Antibody Fv variants against a DUF3892 domain-containing protein

The target was a DUF3892 domain-containing protein from Pseudomonadota: MTMPATHEITCINKSDRQNPHERITHIGGKAGGENGGGPWKITQEKAIDGIEAGTWAFYVTKNGSRVNVVVATSRYGNKYLKTEADGEQPNNLLSLPECR

The starting Fv, with its heavy and light chains each numbered sequentially, was: VH: EVQLLESGGGLVQPGGSLRLSCAASGFTFSSYAMSWVRQAPGKGLEWVSSIYVNGGSTYYADSVKGRFTISRDNSKNTLYLQMNSLRAEDTAVYYCARSAAEGNRDASQFAVWGQGTTVTVSS VL: QAVLTQPASLSASPGASASLTCTLRSGDDVSLEVFYWYQQKPGSPPQYLLRYQSDSSKQQGSGVPSRFSGSKDASANAGILLISGLQSEDEADYYCMIFHKKAHVFGGGTKLTVL

Predicted starting complex, target first:
């Protein structure tokens, strides 16, 4: 059984859209990440596609513990990322610092 | 023994249609994502279409979107590719491929391949 | 510009190593990409060799000899298939592939000749 590569999200980029489900544009991680060397940043869409194909998995660290990131669907049918610990809105991701 | 056997290839005129079949055996067919990959004579590999397990979501290469339809019949352990509005550039050997793991885990790993069936689109 | 570019051919001597490159186009980032590698001999379907994302996220295909391995060259924005201890049966076409925008995108393939 092949396990997806798992990466920590440490930062995001946001749009100025009103809807919290649409605000995240990018996710990123820091330099020295597992086997990746330098810092990374990808679009939310690319991350969602990879999660759904089983290519990647992501987590955030909250209070010293890993929390998995999942794909959710808004009431308008749009896909977005949130953590398993979140309710409808992706608050654990939205609280991350801005990626450079 | 895990096996995939394609059939349904042949000679067809431009604008025509063909339906390819891929008979699967030796594994729980309904549990795996399935794909079609083609190879034109003397050329490289080109992904054509995939059908996933969860909900049966389907995806297509831009070159075939709107003309080809992937489907599966889990009760017959068979994957299908309905090809309409065929063009000369659709001439290729068409391979059926199975993903490595059950569910949609690592759907990009084409772990098992059939021997292929040849489609020739020519006047 | 093609998403993945592979050199059309490569030659190497028996017992040597061959390094087959698979370059992502300008603007795409190799750091998280997962490279899948396939071997195809004349008259046969392709066979899965391995996948590589990182040293902690990689997988060897069933029955694939350990002399086949994956890596990345970040400065070249490329995935690498390394074949050490080349043998005559390694003469084949080699394809890389990535998952990109819901599609499985193959490179053009490299013909490896062992002389």
């Amino acid at each position: 059984m092949t396990m997806p590569a798992t990466h920590e999200i440490t930062c995001i980029n946001k749009s100025d859209r009103q809807n919290p489900h649409e605000r995240i544009t990018h996710i990123g991680g820091k330099a020295g990440g597992e086997n990746g060397g330098g810092p990374w940043k990808i679009t939310q869409e690319k991350a969602i596609d990879g999660i759904e194909a089983g290519t990647w998995a992501f987590y955030v660290t909250k209070n010293g513990s890993r929390v998995n990131v999942v794909v959710a669907t808004s009431r308008y049918g749009n896909k977005y990322l949130k953590t398993e610990a979140d309710g409808e809105q992706p608050n654990n991701l939205l609280s991350l610092p801005e990626c450079r | 023994e895990v096996q995939l056997l394609e059939s349904g290839g042949g000679l067809v005129q431009p604008g025509g249609s063909l339906r390819l079949s891929c008979a699967a055996s030796g594994f729980t067919f309904s549990s795996y994502a399935m794909s079609w990959v083609r190879q034109a004579p003397g050329k490289g590999l080109e992904w054509v279409s995939s059908i996933y397990v969860n909900g049966g979501s389907t995806y297509y290469a831009d070159s075939v979107k709107g003309r080809f339809t992937i489907s599966r019949d889990n009760s017959k352990n068979t994957l299908y590719l309905q090809m309409n509005s065929l063009r000369a550039e659709d001439t290729a050997v068409y391979y059926c491929a199975r993903s490595a793991a059950e569910g949609n885990r690592d759907a990009s790993q084409f772990a098992v391949w059939g021997q292929g069936t040849t489609v020739t689109v020519s006047s | 510009q093609a998403v993945l570019t592979q050199p059309a051919s490569l030659s190497a001597s028996p017992g040597a190593s061959a390094s087959l490159t698979c370059t992502l186009r300008s603007g795409d980032d190799v750091s998280l990409e997962v490279f899948y590698w396939y071997q195809q001999k004349p008259g046969s379907p392709p066979q899965y060799l391995l996948r590589y994302q990182s040293d902690s996220s990689k997988q060897q295909g069933s029955g694939v000899p350990s002399r086949f391995s994956g890596s990345k060259d970040a400065s070249a924005n490329a995935g690498i298939l390394l074949i050490s201890g080349l043998q005559s049966e390694d003469e084949a076409d080699y394809y890389c592939m990535i998952f990109h925008k819901k599609a499985h995108v193959f490179g053009g393939g490299t013909k490896l000749t062992v002389l």

The effect of each substitution was inferred by prediction, so structures and outcomes alike were computed, not measured.

The first trial paired light Ser57Asn in CDR-L2 with light Lys101Ser in CDR-L3, and gave a gain in predicted affinity. The asparagine rested on target Ala5 as the serine had, position 101 still only brushed target Asp49, and light Gln53 lost a hydrogen bond to target His7. These contacts did not explain the gain. The variant became the parent, the best design so far and the basis for the next comparison.

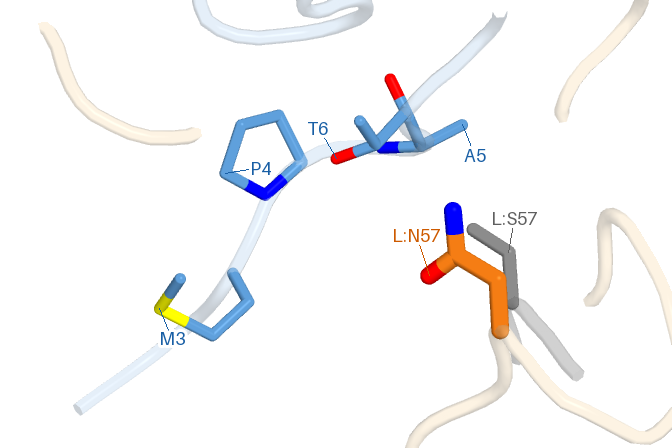
Light Ser57Asn near target Pro4, Ala5 and Thr6, with the old side chain gray, the new one orange and target residues blue. Each close-up shows one of several predicted models, with close polar atoms joined by dashes; the discussion ignores those that don't recur across predictions.

For heavy Asp106Asn in CDR-H3, the predicted binding verdict was much worse. The aspartate had lain against target Thr2, whereas the variant could not be placed on the target with confidence. The substitution removed a charge while nearly preserving shape, but the contacts gave no reason for so large a loss.

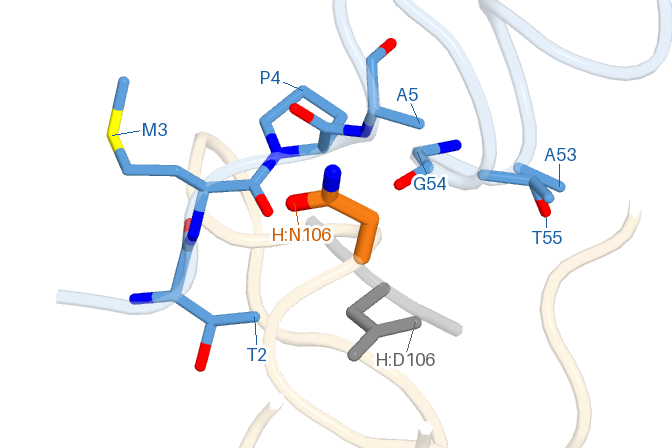
Heavy Asp106Asn laid onto the parent's pose, near target Thr2, Met3, Ala53 and Gly54.

Our model suggested that heavy Arg105Asn in CDR-H3, together with light Ser101Ile, greatly hindered recognition of the target. The arginine had only grazed target Met1, Thr2, Ala53 and Gly54, and the serine target Asp49. No reliable complex emerged, and neither substitution could be blamed alone.

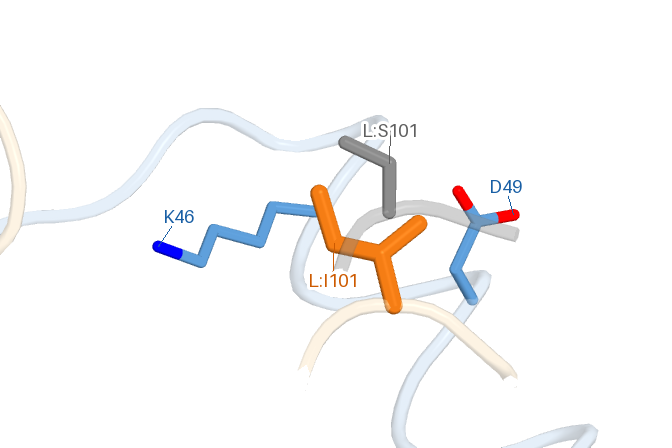
Light Ser101Ile near target Lys46 and Asp49.

The fourth trial combined heavy Asp106Asn with light His104Asn in CDR-L3, and predicted affinity rose. Where the aspartate had simply touched target Thr2, heavy Asn106 hydrogen-bonded to that residue's backbone and made a backbone-to-backbone bond with target Gly54. Light position 104 had no lasting target contact before or after. Since heavy Asp106Asn alone had fared badly, the light substitution may have acted indirectly, perhaps on how the loops settled. Both were carried forward.

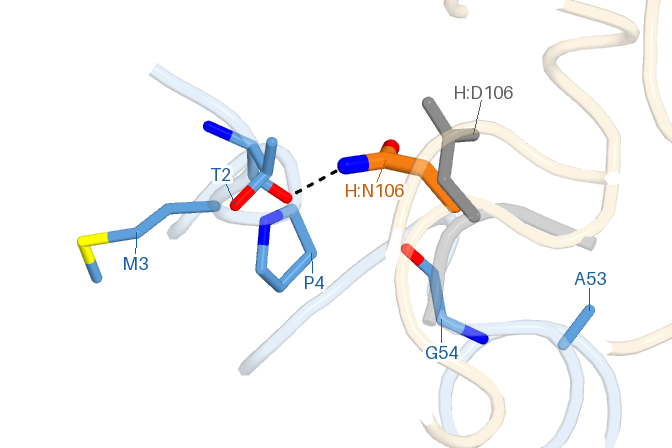
Heavy Asp106Asn near target Thr2, Met3 and Gly54.

With heavy Arg105Tyr and Ala107Trp in CDR-H3, modelled binding worsened sharply. The arginine had skimmed target Thr2, Ala53 and Gly54, while the alanine had nestled against target Ala53, their backbones hydrogen-bonded. The variant had no dependable placement. Aromatic bulk may have prevented that close approach, though the two substitutions were not tested separately.

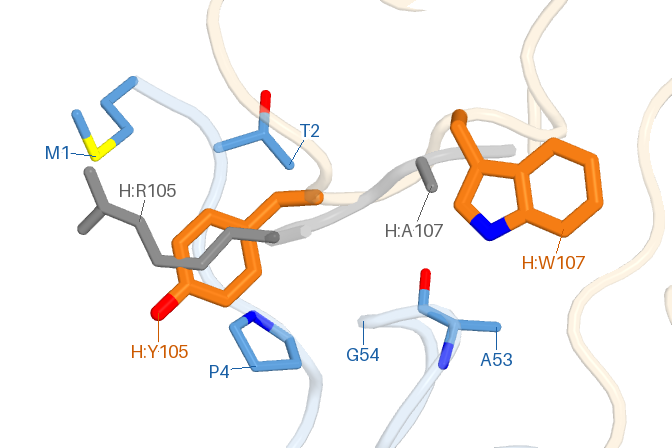
Heavy Arg105Tyr and Ala107Trp near target Thr2, Ala53 and Gly54.

The model indicated that light Ser101Asp enhanced recognition. Like the serine, the aspartate made only glancing contact with target Asp49. Placing one acid near another offered no obvious benefit, so the contacts left this result unexplained. The aspartate joined the parent.

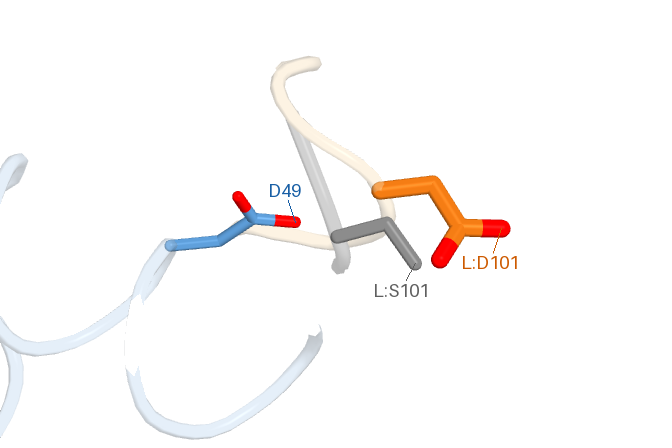
Light Ser101Asp near target Asp49.

The variant with heavy Asn106Gly and, in CDR-L3, light Phe99Tyr showed a large loss of predicted affinity. In the parent, the asparagine had bonded to the backbones of target Met3 and Gly54, and the phenylalanine had leaned on target Asp49 and Ala53. The new complex was uncertain. Glycine could have loosened the heavy loop, or tyrosine's hydroxyl could have been hard to accommodate.

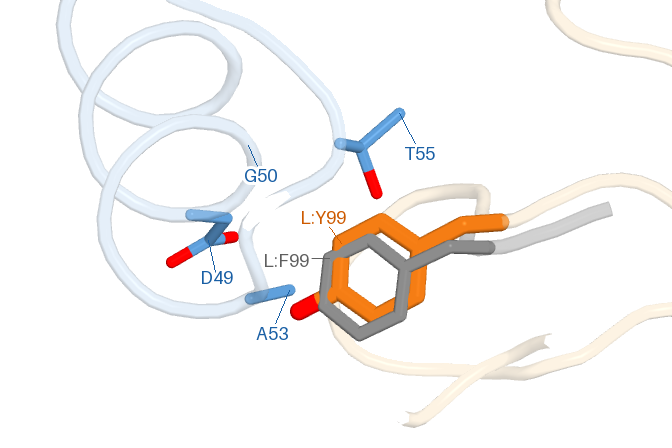
Light Phe99Tyr near target Asp49, Gly50 and Ala53.

The computed verdict on heavy Ser99Ala, at the start of CDR-H3, was much poorer binding. Neither residue held a contact with the target. Further along the loop, however, heavy Asn104 lost its backbone bond to target Gly54, and heavy Asn106 its bond to the backbone of target Met3. The serine's hydroxyl may therefore have supported the loop's shape from a distance.

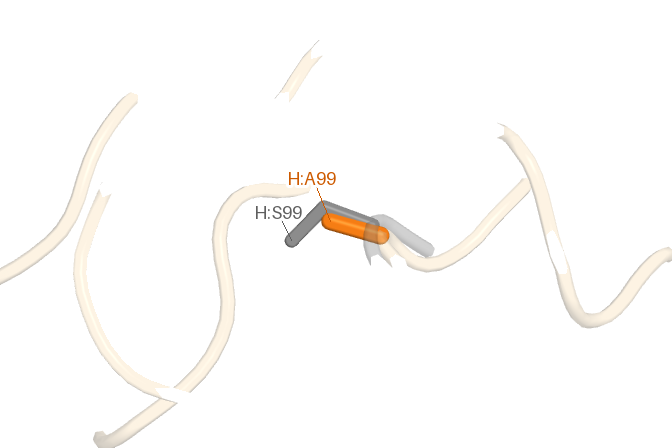
Heavy Ser99Ala, with no target residue close enough to be drawn.

Our model suggested that heavy Ala101Gly in CDR-H3, with light Ser31Gln in CDR-L1, improved recognition. Heavy position 101 still just grazed target Thr2. The light serine had brushed target Gly36 and Trp40, while the longer glutamine skimmed target Ala31 and the stretch from Gly37 to Trp40. In the framework, light Arg51 gained a hydrogen bond to the backbone of target Met1, and light Gln59 settled against the same residue. A better hold on the target's N-terminus may have contributed, though neither substitution could take sole credit. Both entered the parent.

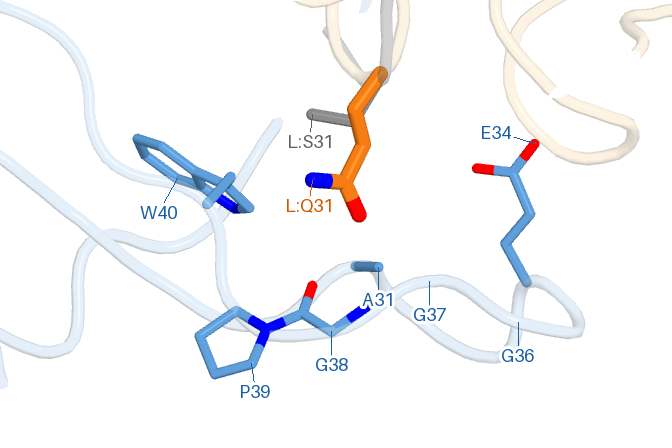
Light Ser31Gln near target Ala31 and Gly36 through Trp40.

Heavy Asn104Phe in CDR-H3 and light Val34Gln in CDR-L1 together brought a steep fall in predicted affinity. The asparagine had paired backbone to backbone with target Gly54, and the valine had sat against target Thr55. With no trustworthy structure for the variant, either a disturbed heavy loop or the loss of a compact nonpolar contact remained plausible.

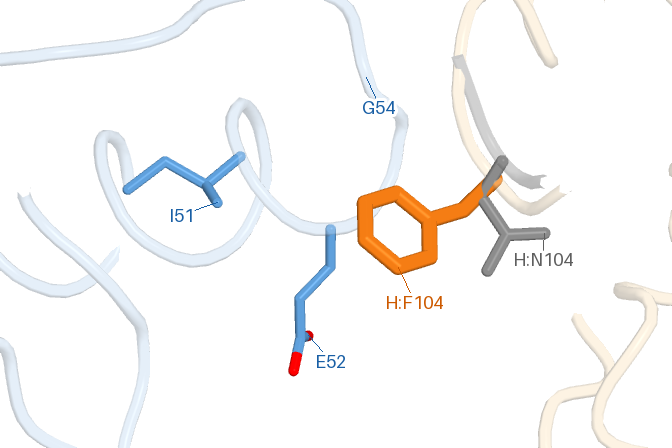
Heavy Asn104Phe laid onto the parent's pose, near target Ile51, Glu52 and Gly54.

For light Leu32Trp in CDR-L1, the verdict was far weaker predicted binding. The leucine had fitted among target His7, Trp40, Ile42 and Trp56, with a hydrogen bond from its backbone to Trp56. Tryptophan kept those neighbours and added target Asn35 and Phe58, but lost the bond. Elsewhere, heavy Arg105 met target Met3, and light Ser54 engaged target Glu34 and Asn35. Meanwhile heavy Asn106 and light Arg51 lost their bonds to the backbone of target Met3, and light Gln53 left target Ala5. The larger ring apparently shifted the interface, and the new contacts did not make up for the old.

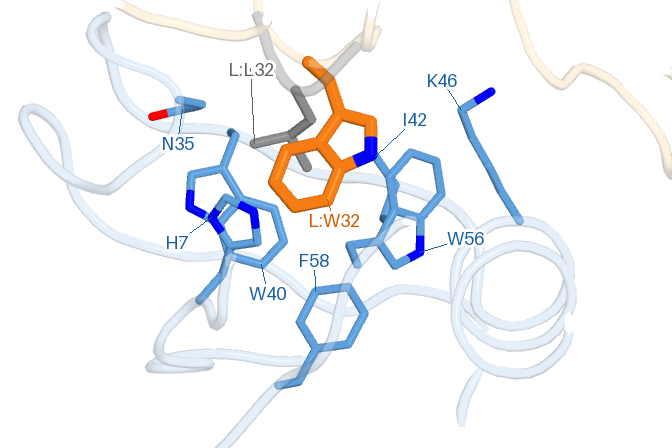
Light Leu32Trp among target His7, Trp40, Ile42, Trp56 and Phe58.

According to the model, heavy Asn106Leu severely impaired recognition. The asparagine had hydrogen-bonded to the backbone of target Thr2 and Met3, and through its own backbone to target Gly54. The variant found no convincing position. Leucine offered similar size without an amide, which pointed to a need for side-chain hydrogen bonding here.

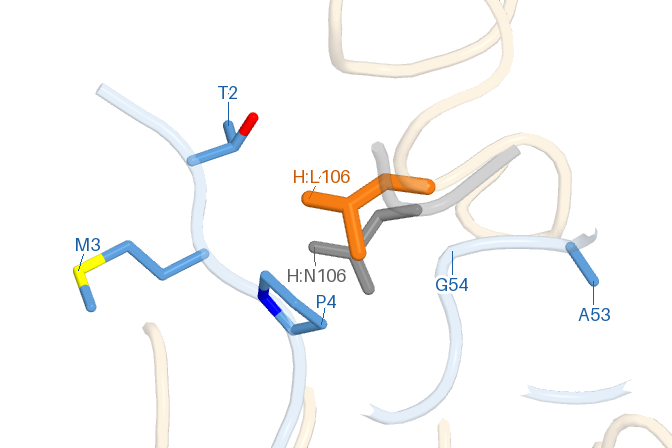
Heavy Asn106Leu near target Thr2, Met3 and Gly54.

The next trial combined heavy Tyr52Trp in CDR-H2 with heavy Asn106Trp, and predicted affinity dropped heavily. The tyrosine had rested on target Ala53, and the asparagine had held the target's N-terminal backbone. No new contacts could be assigned reliably. Losing the amide fitted the leucine result, but extra bulk at heavy position 52 might also have mattered.

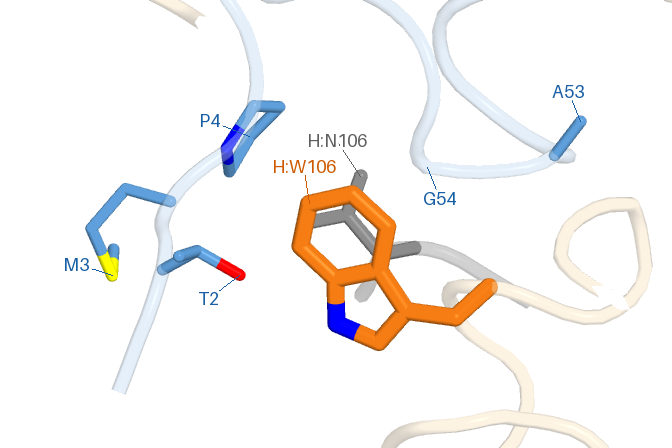
Heavy Asn106Trp near target Thr2, Met3 and Gly54.

Expected binding was much worse with heavy Gly101Ser and, in CDR-L3, light Lys102Asn. The glycine had hardly met target Thr2, whereas the lysine had formed salt bridges with Glu45 and Asp49 on the target's helix. The variant's placement was unresolved. Removing the positive charge was a likely cause, although this trial did not isolate it.

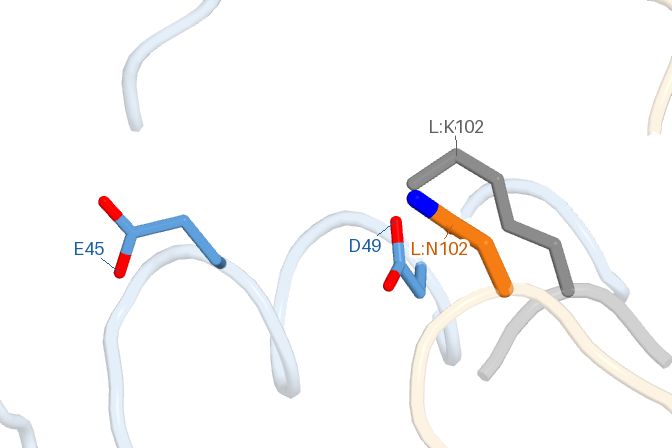
Light Lys102Asn near target Glu45 and Asp49.

Our model suggested that light Phe99Lys strongly hindered recognition. The ring had covered target Asp49 and Ala53, and with lysine no credible complex appeared. Despite the nearby acid, this part of the helix seemed to prefer a flat nonpolar surface to a flexible positive side chain.

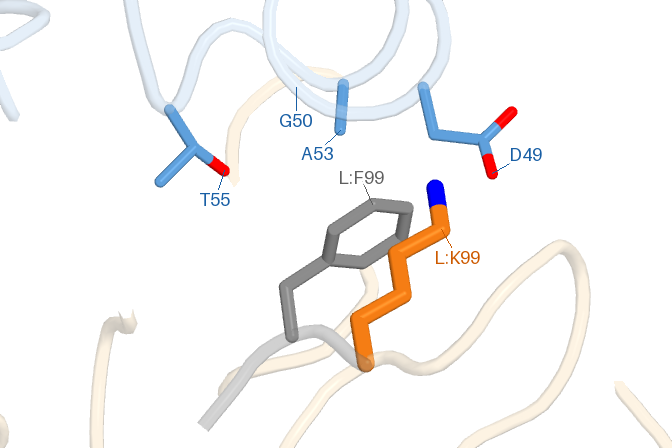
Light Phe99Lys near target Asp49, Gly50 and Ala53.

Light Glu33Arg in CDR-L1, with light Arg51Gly in the framework, produced a large loss of predicted affinity. The glutamate had formed a salt bridge with target Lys46, and the framework arginine had bonded to the backbone of target Met1 and Met3. The variant could not be positioned securely. Charge repulsion, the loss of those hydrogen bonds, or both could have been responsible.

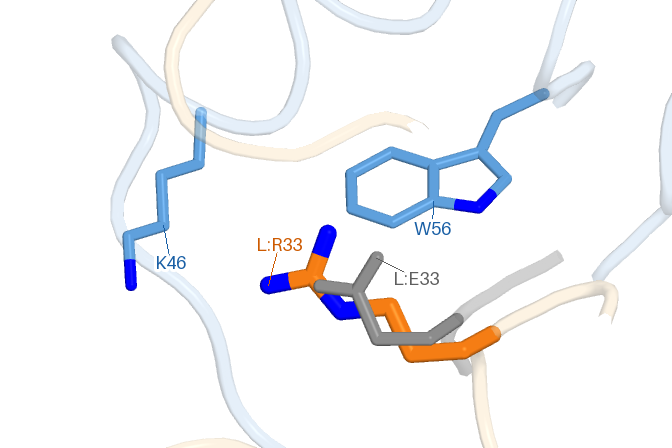
Light Glu33Arg near target Lys46 and Trp56.

The best design overall came from the ninth trial and was predicted to bind far better than the start. It carried heavy Ala101Gly and Asp106Asn, with light Ser31Gln, Ser57Asn, Lys101Asp and His104Asn: VH: EVQLLESGGGLVQPGGSLRLSCAASGFTFSSYAMSWVRQAPGKGLEWVSSIYVNGGSTYYADSVKGRFTISRDNSKNTLYLQMNSLRAEDTAVYYCARSAGEGNRNASQFAVWGQGTTVTVSS VL: QAVLTQPASLSASPGASASLTCTLRSGDDVQLEVFYWYQQKPGSPPQYLLRYQSDSNKQQGSGVPSRFSGSKDASANAGILLISGLQSEDEADYYCMIFHDKANVFGGGTKLTVL

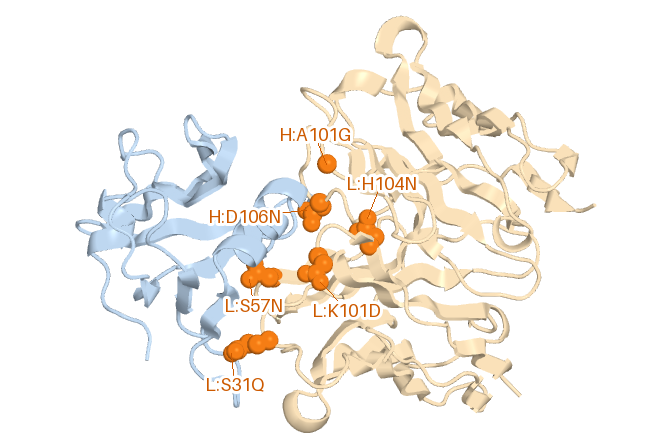
The whole final complex, with the target pale blue, the binder pale orange and side chains that differ from the start as orange spheres.

Taken together, the predictions favored hydrogen bonds to the target's backbone. Heavy Asn106 and light Arg51 held its N-terminus, light Asn57 reached target Thr6, and the backbones of heavy Asn104, Asn106 and Ala107 paired with target Ala53 and Gly54. They favored well-fitted nonpolar side chains, with light Leu32 in the patch around target Trp40 and Trp56, and light Phe99 on the helix, where heavy Tyr52 also rested. They also favored complementary charges, with light Glu33 facing target Lys46 and light Lys102 facing target Glu45 and Asp49, though these were changed only in paired substitutions.

The predictions argued against tryptophan at light position 32, lysine at light position 99 and nonpolar replacements for heavy Asn106. They also rewarded attention to residues that made no steady target contact, favoring serine at heavy position 99, and light Asn104 as the companion of heavy Asn106.